The target is an HTH domain-containing protein from Fibrobacter.

Target sequence: MSQQNVTVKIGERQKLILNIVKENPNILQTELAERLEVRRETIYRDMKKLVDAGILSRSDSDKKCTWKVVEKF

Starting binder: SEAAELSDWLDAIADAVDAHRAETREEKRLQRQFNRVEMDFMRALDILAKSGSERLKRRARRIANRDKRRLERIARRYIRAVRRRERREAAQ

Predicted starting complex, target first:
Amino acid sequence: MSQQNVTVKIGERQKLILNIVKENPNILQTELAERLEVRRETIYRDMKKLVDAGILSRSDSDKKCTWKVVEKF
Amino acid sequence: SEAAELSDWLDAIADAVDAHRAETREEKRLQRQFNRVEMDFMRALDILAKSGSERLKRRARRIANRDKRRLERIARRYIRAVRRRERREAAQ
Repeated sequence: MSQQNVTVKIGERQKLILNIVKENPNILQTELAERLEVRRETIYRDMKKLVDAGILSRSDSDKKCTWKVVEKF
Repeated sequence: SEAAELSDWLDAIADAVDAHRAETREEKRLQRQFNRVEMDFMRALDILAKSGSERLKRRARRIANRDKRRLERIARRYIRAVRRRERREAAQ
């Protein structure tokens, strides 16, 4: 069943994070913070929300910080 | 929920802080204070959202309320310092 009707709020910055992560799954949170000109804590909070919502997940390969955007087809 | 409402509140105040670039030593110090209290606040919210222990949740609620007042005070001082600097620079 499609989950597109789920009430998930994605702000503009969170959409930017998802787009950047799709292009660079290994990006560091500090690099995201620099690129979006916000504090690292803001990136941490955004990404935690995306993970808790099931939109973003971490790969545990090699212990590297690799991000995967969960897409629905 | 209580934790979700506090999270929305944090989003708003953190966005206000992010809207102003820290340049002076005082501004950077206030931003670092904000960052530390923000992380403590987030830990308390996580307990409120996820714990099955009412004892832990009551303690986390007390911490969250304390940190909310601290975040308000620090953010006001930070934004005031930035705006005061900007007015000085505009007058030069």

All structures and binding effects here come from computed models of the complex, not from measurements.

The first candidate is M39R, and its predicted affinity is about the same as that of the starting design, which remains the template. M39, on the binder's second helix, rests against target E41 and Y44. Arginine could in principle pair with that glutamate, but it makes no consistent contact with the target. The methionine's packing seems to be dispensable here.

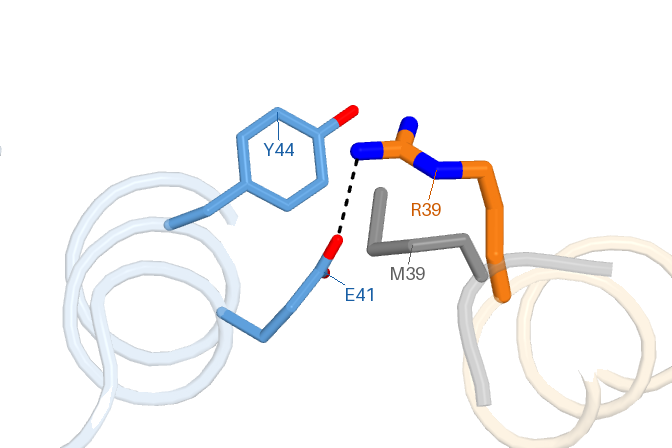
M39R beside target E41 and Y44, with the old side chain in gray, the new one in orange and target residues in blue. These views use one predicted model apiece and draw its polar contacts as dashes; some don't hold up in repeat predictions, and the text doesn't count them.

D15E/F34H is expected to be a much weaker binder. In the template, D15 on the first helix forms a salt bridge with target R13, and F34 on the second lies against target R39. The pair lengthens the acid and makes the ring smaller and more polar. No reliable binding arrangement emerges, and the two effects can't be separated.

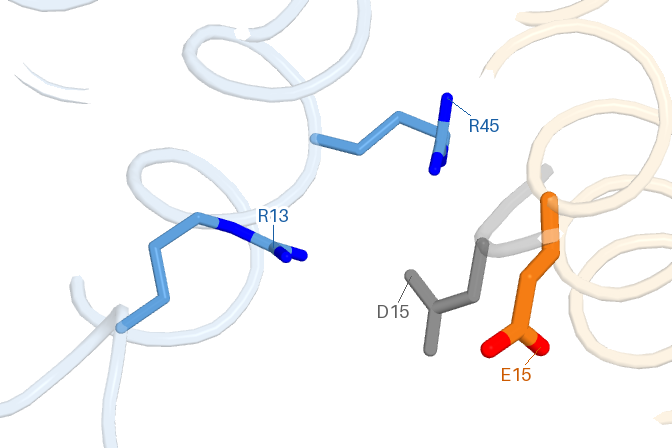
D15E with target R13 and R45.

With A14N, predicted affinity is much lower. Binder A14 sits on the first helix and only grazes target R39 and R45, so it has few contacts to lose, yet the complex can no longer be modelled with confidence. The contacts don't explain this, though asparagine's poor helix propensity may contribute.

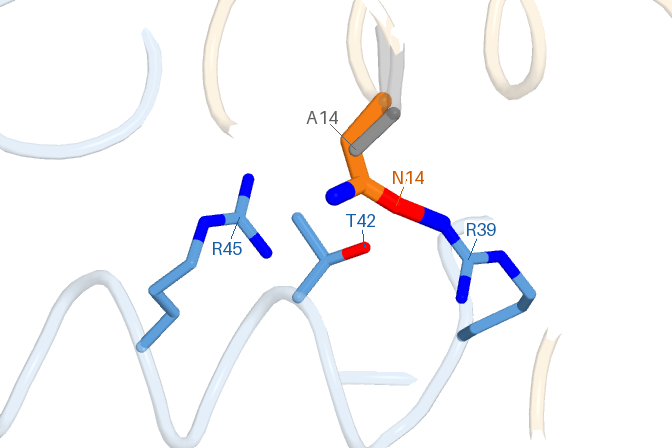
A14N among target R39, T42 and R45.

D18N also gives a much lower predicted affinity, with no dependable pose. Binder D18 packs against target V38, hydrogen-bonds to target T42 and the backbone of target R39, and forms a salt bridge with that arginine's side chain. Asparagine is nearly the same shape, but it drops the charge and swaps an acceptor oxygen for a donor. This site probably needs the carboxylate itself.

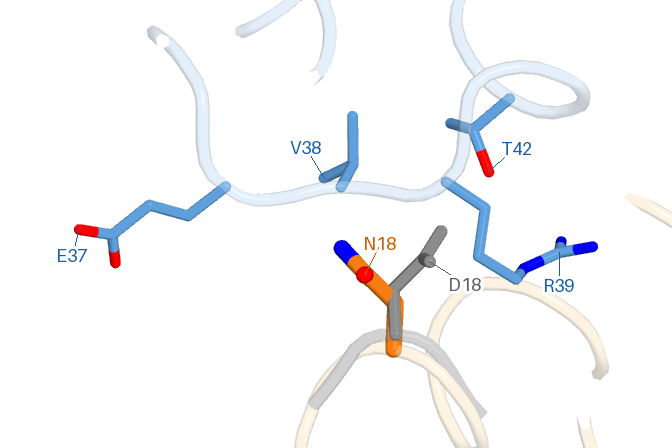
D18N laid onto the template's pose, with target E37, V38, R39 and T42.

D15H is expected to bind more weakly than the template. The salt bridge to target R13 disappears, and the histidine finds no lasting partner. A mostly neutral ring is a poor substitute for an acid facing an arginine, which plausibly accounts for the loss.

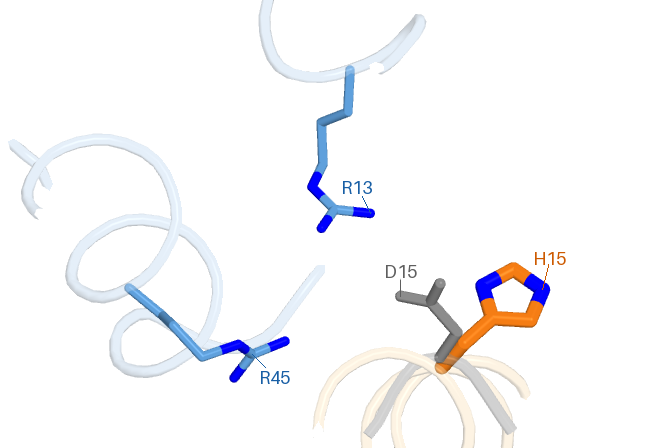
D15H near target R13 and R45.

For M42S, predicted affinity is far lower. Binder M42, on the second helix, lies against target Y44 and R45, where an aromatic ring and the carbon stretch of an arginine offer a surface for nonpolar packing. Serine is probably too small and polar to cover it, and the binder's placement becomes uncertain.

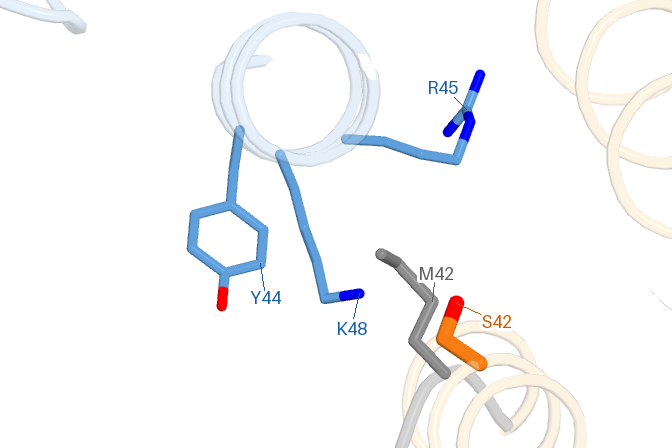
M42S with target Y44, R45 and K48.

N35Q/M42V is expected to be a far weaker binder, again without a trustworthy model of the complex. Binder N35, on the second helix, hydrogen-bonds to target R39 and E41 and packs against the latter. Glutamine pushes the same amide farther out, while valine shortens the side chain facing target Y44 and R45. Either could upset the fit.

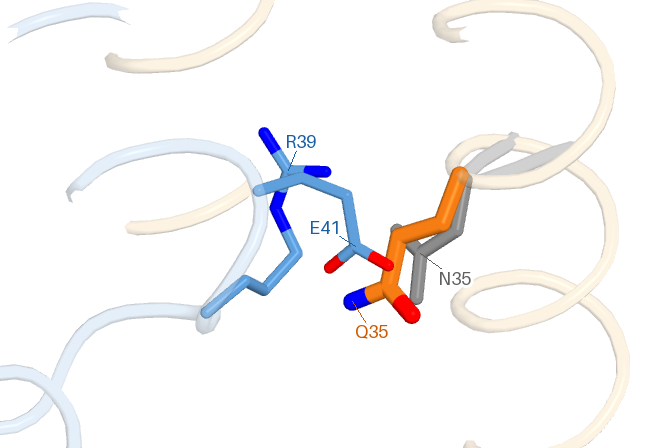
N35Q laid onto the template's pose, with target R39 and E41.

Predicted affinity for E38G/M39E is much lower, and no convincing pose is found. Binder E38 forms salt bridges with target R39 and R45. Glycine removes that side chain and tends to loosen a helix, while the other replacement puts an acid near target E41. The earlier tolerance of M39R makes lost methionine packing an unlikely explanation by itself, but neither replacement is isolated.

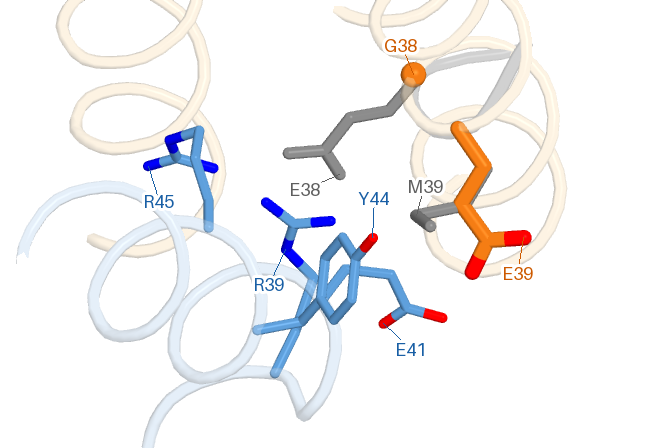
M39E and E38G laid onto the template's pose, with target R39, E41, Y44 and R45.

A14E/F34I has a higher predicted affinity and becomes the template. Where alanine hardly reached the target, binder E14 packs against target T42 and R45 and forms a salt bridge with R45. Binder I34 only brushes target R39, which the phenylalanine used to lie against.

The surrounding contacts shift too. Binder S7 gains a hydrogen bond to target R45, and binder V17 now packs against target R39. Meanwhile, binder D15 loses its salt bridge to target R13, and binder E38 loses the one to target R45. The new glutamate is a tempting explanation for the gain, but this candidate supports only the pair.

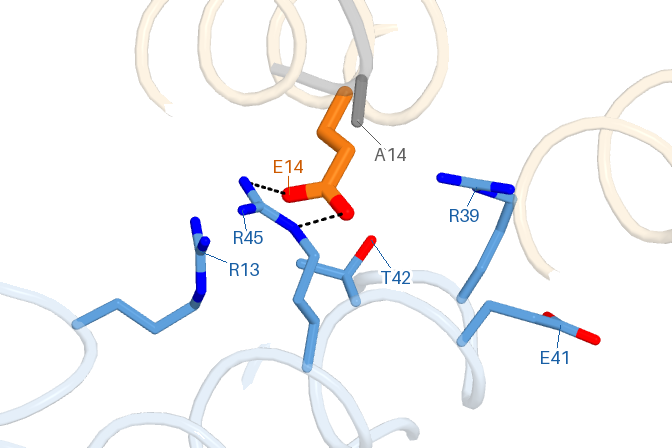
A14E with target R13, R39, E41, T42 and R45.

V17F/E38P is expected to be a much weaker binder than the new template. Both binder positions touch target R39, V17 by packing and E38 through a salt bridge. Phenylalanine may crowd the arginine, and proline removes the acid while disrupting the helix's backbone hydrogen bonding. With no credible pose, both remain possible causes.

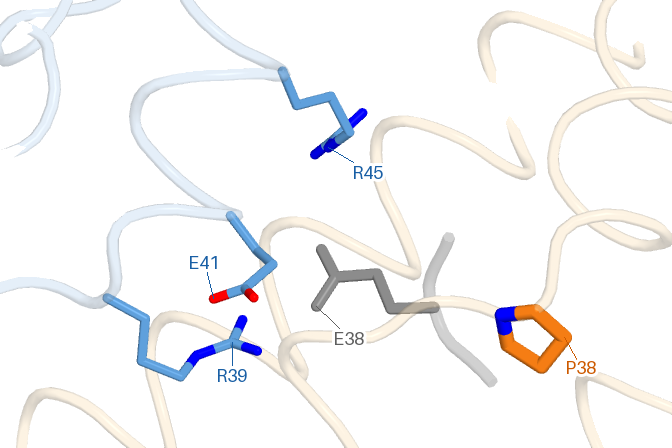
E38P laid onto the template's pose, with target R39, E41 and R45.

M42I raises predicted affinity and is carried forward into the template alongside A14E/F34I. The isoleucine keeps methionine's packing against target Y44 and R45 and also reaches target K48. Binder D46 now packs against that lysine as well. A branched, less flexible hydrophobic side chain seems to fit this patch better, and since it is the only replacement, it gets the credit.

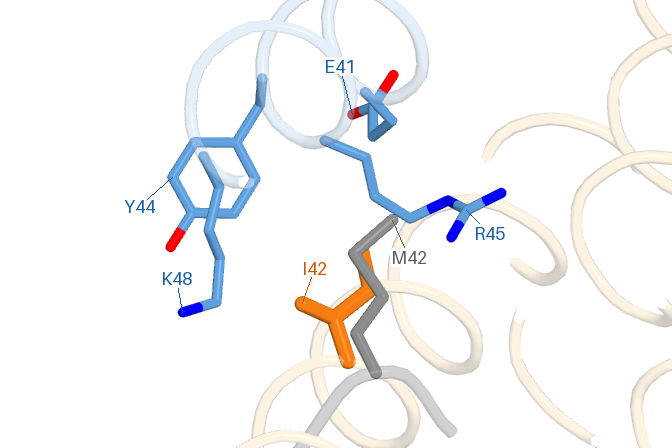
M42I with target E41, Y44, R45 and K48.

With N35L/E38M, predicted affinity is much lower and the binding mode is unresolved. In the template, binder N35 hydrogen-bonds to target R39, and binder E38 forms a salt bridge with it. Leucine and methionine can do neither. Taking both polar partners from the arginine is a likely problem, though their shares are unknown.

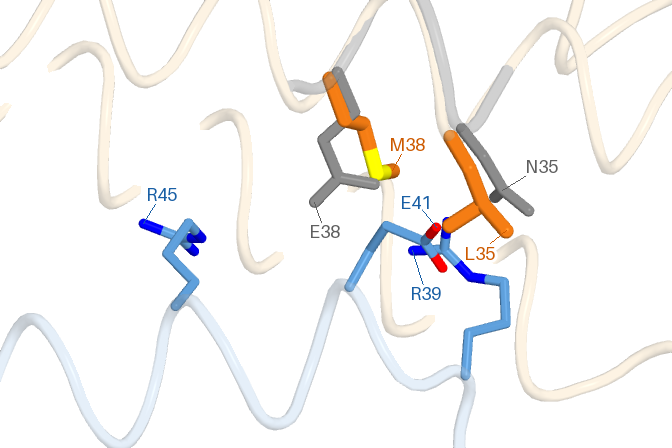
N35L and E38M laid onto the template's pose, with target R39, E41 and R45.

S7T/L10K is expected to bind far more weakly. Both positions are on the binder's first helix, where S7 hydrogen-bonds to target R45 and L10 packs against it. Threonine keeps the hydroxyl but adds a branch, and lysine brings positive charge toward the arginine. Repulsion is a reasonable guess, but the pair yields no reliable complex in which to check it.

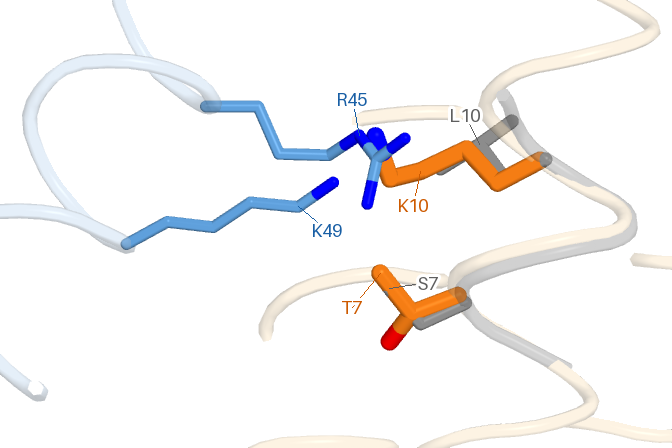
L10K and S7T laid onto the template's pose, with target R45 and K49.

E14D gives a lower predicted affinity. The shorter acid still forms a salt bridge with target R45 and adds one with target R39, but it loses glutamate's packing against target T42 and R45. Binder D46 also stops packing against target K48. Charge alone doesn't seem sufficient at binder position 14, and the extra salt bridge apparently fails to make up for the lost fit.

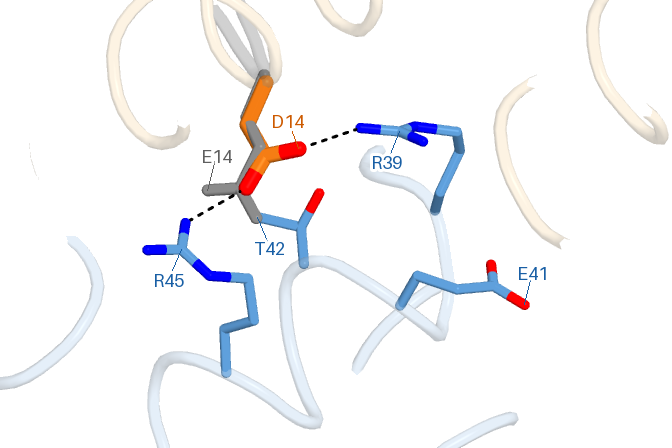
E14D with target R39, E41, T42 and R45.

N35I/I42V is expected to be a much weaker binder, and its pose is uncertain. Isoleucine at binder position 35 can't keep the hydrogen bond to target R39. Valine at 42 trims a carbon from the side chain that meets target Y44, R45 and K48. Both candidates with valine there fare badly, but both also alter N35, so valine can't be judged separately.

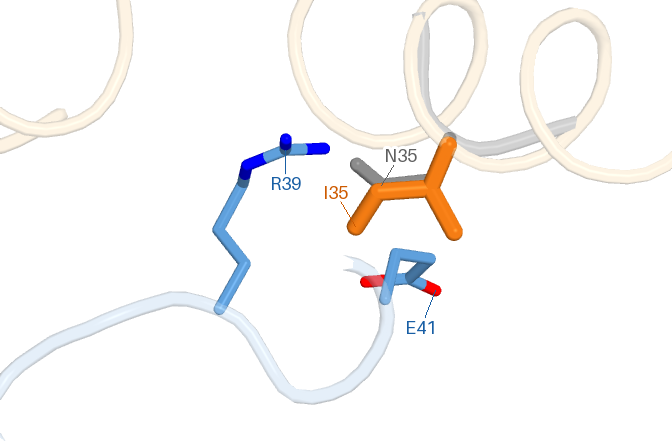
N35I laid onto the template's pose, with target R39 and E41.

For I42N, predicted affinity is much lower. The asparagine still packs against target R45 and even hydrogen-bonds to it, but it loses target Y44 and K48. Nearby, binder M39 comes off target Y44, and binder D46 no longer packs against target K48. An unfavorable approach between binder D46 and target D52 also goes away, without rescuing the design. Together with M42S, this suggests that nonpolar coverage matters more here than a hydrogen bond.

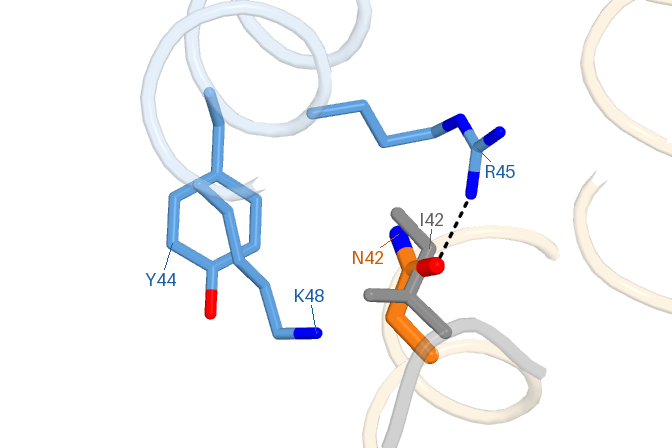
I42N with target Y44, R45 and K48.

N35D leaves predicted affinity essentially unchanged, so the template keeps its asparagine. The hydrogen bond to target R39 becomes a salt bridge, and packing against target E41 persists, but the new negative charge sits close to that glutamate. Attraction and repulsion may roughly cancel.

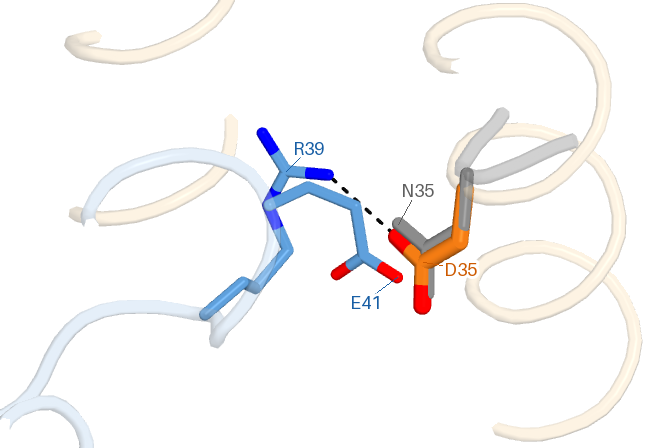
N35D with target R39 and E41.

E14Q is expected to be a weaker binder than the template. Glutamine has the reach to keep packing against target T42, but its salt bridge and packing with target R45 give way to a hydrogen bond. Taken with E14D, this suggests that the position benefits from both length and negative charge. Asparagine, tried on the starting design, offers neither.

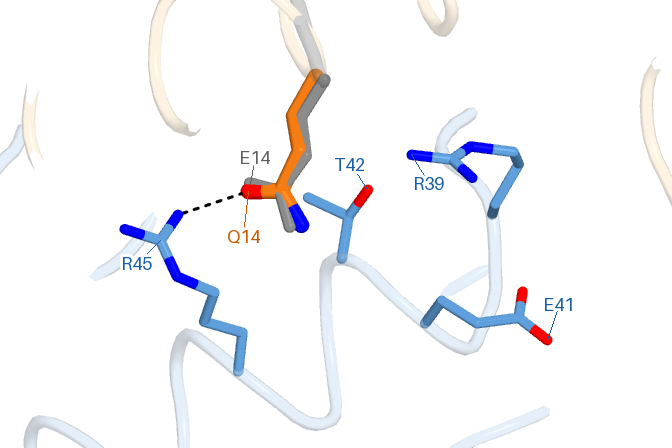
E14Q with target R39, E41, T42 and R45.

The best design overall is A14E/F34I/M42I. Its predicted affinity is much higher than that of the starting binder, and its interface is modelled with confidence.

Final binder: SEAAELSDWLDAIEDAVDAHRAETREEKRLQRQINRVEMDFIRALDILAKSGSERLKRRARRIANRDKRRLERIARRYIRAVRRRERREAAQ

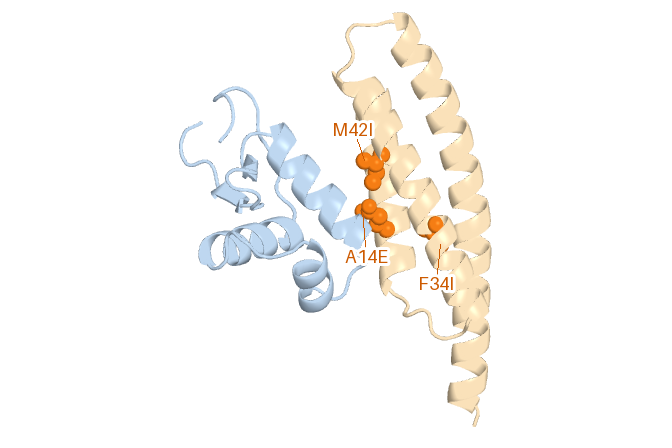
The whole final complex, with the target in pale blue, the binder in pale orange and the side chains that differ from the start as orange spheres.

The predictions favor a binder that surrounds target R39 and R45 with acids and close packing. On the first helix, that means aspartate at binder position 18 for the target's V38, R39 and T42, and glutamate at 14, where a shorter acid or a neutral amide lowers predicted affinity. Binder D11 adds salt bridges to target R45 and K49, although it is never varied. Binder S7, L10, V17 and E38 also contact the arginines and are sensible to keep, with the caveat that they are changed only in pairs.

On the second helix, the models favor a sizeable hydrophobic side chain at binder position 42 against target Y44, R45 and K48, with isoleucine the best of those tried. Position 35 accepts asparagine or aspartate as a short polar partner for target R39. Binder position 39 tolerates arginine, and the best design manages without the salt bridge from binder D15 to target R13 or the phenylalanine at binder position 34.

The clearest things to avoid, going by these predictions, are neutralizing binder D18, putting a small polar residue at binder position 42, and giving up length or charge at binder position 14. The paired replacements also caution against proline or glycine within the second helix, positive charge beside target R45, and stripping target R39 of its polar partners.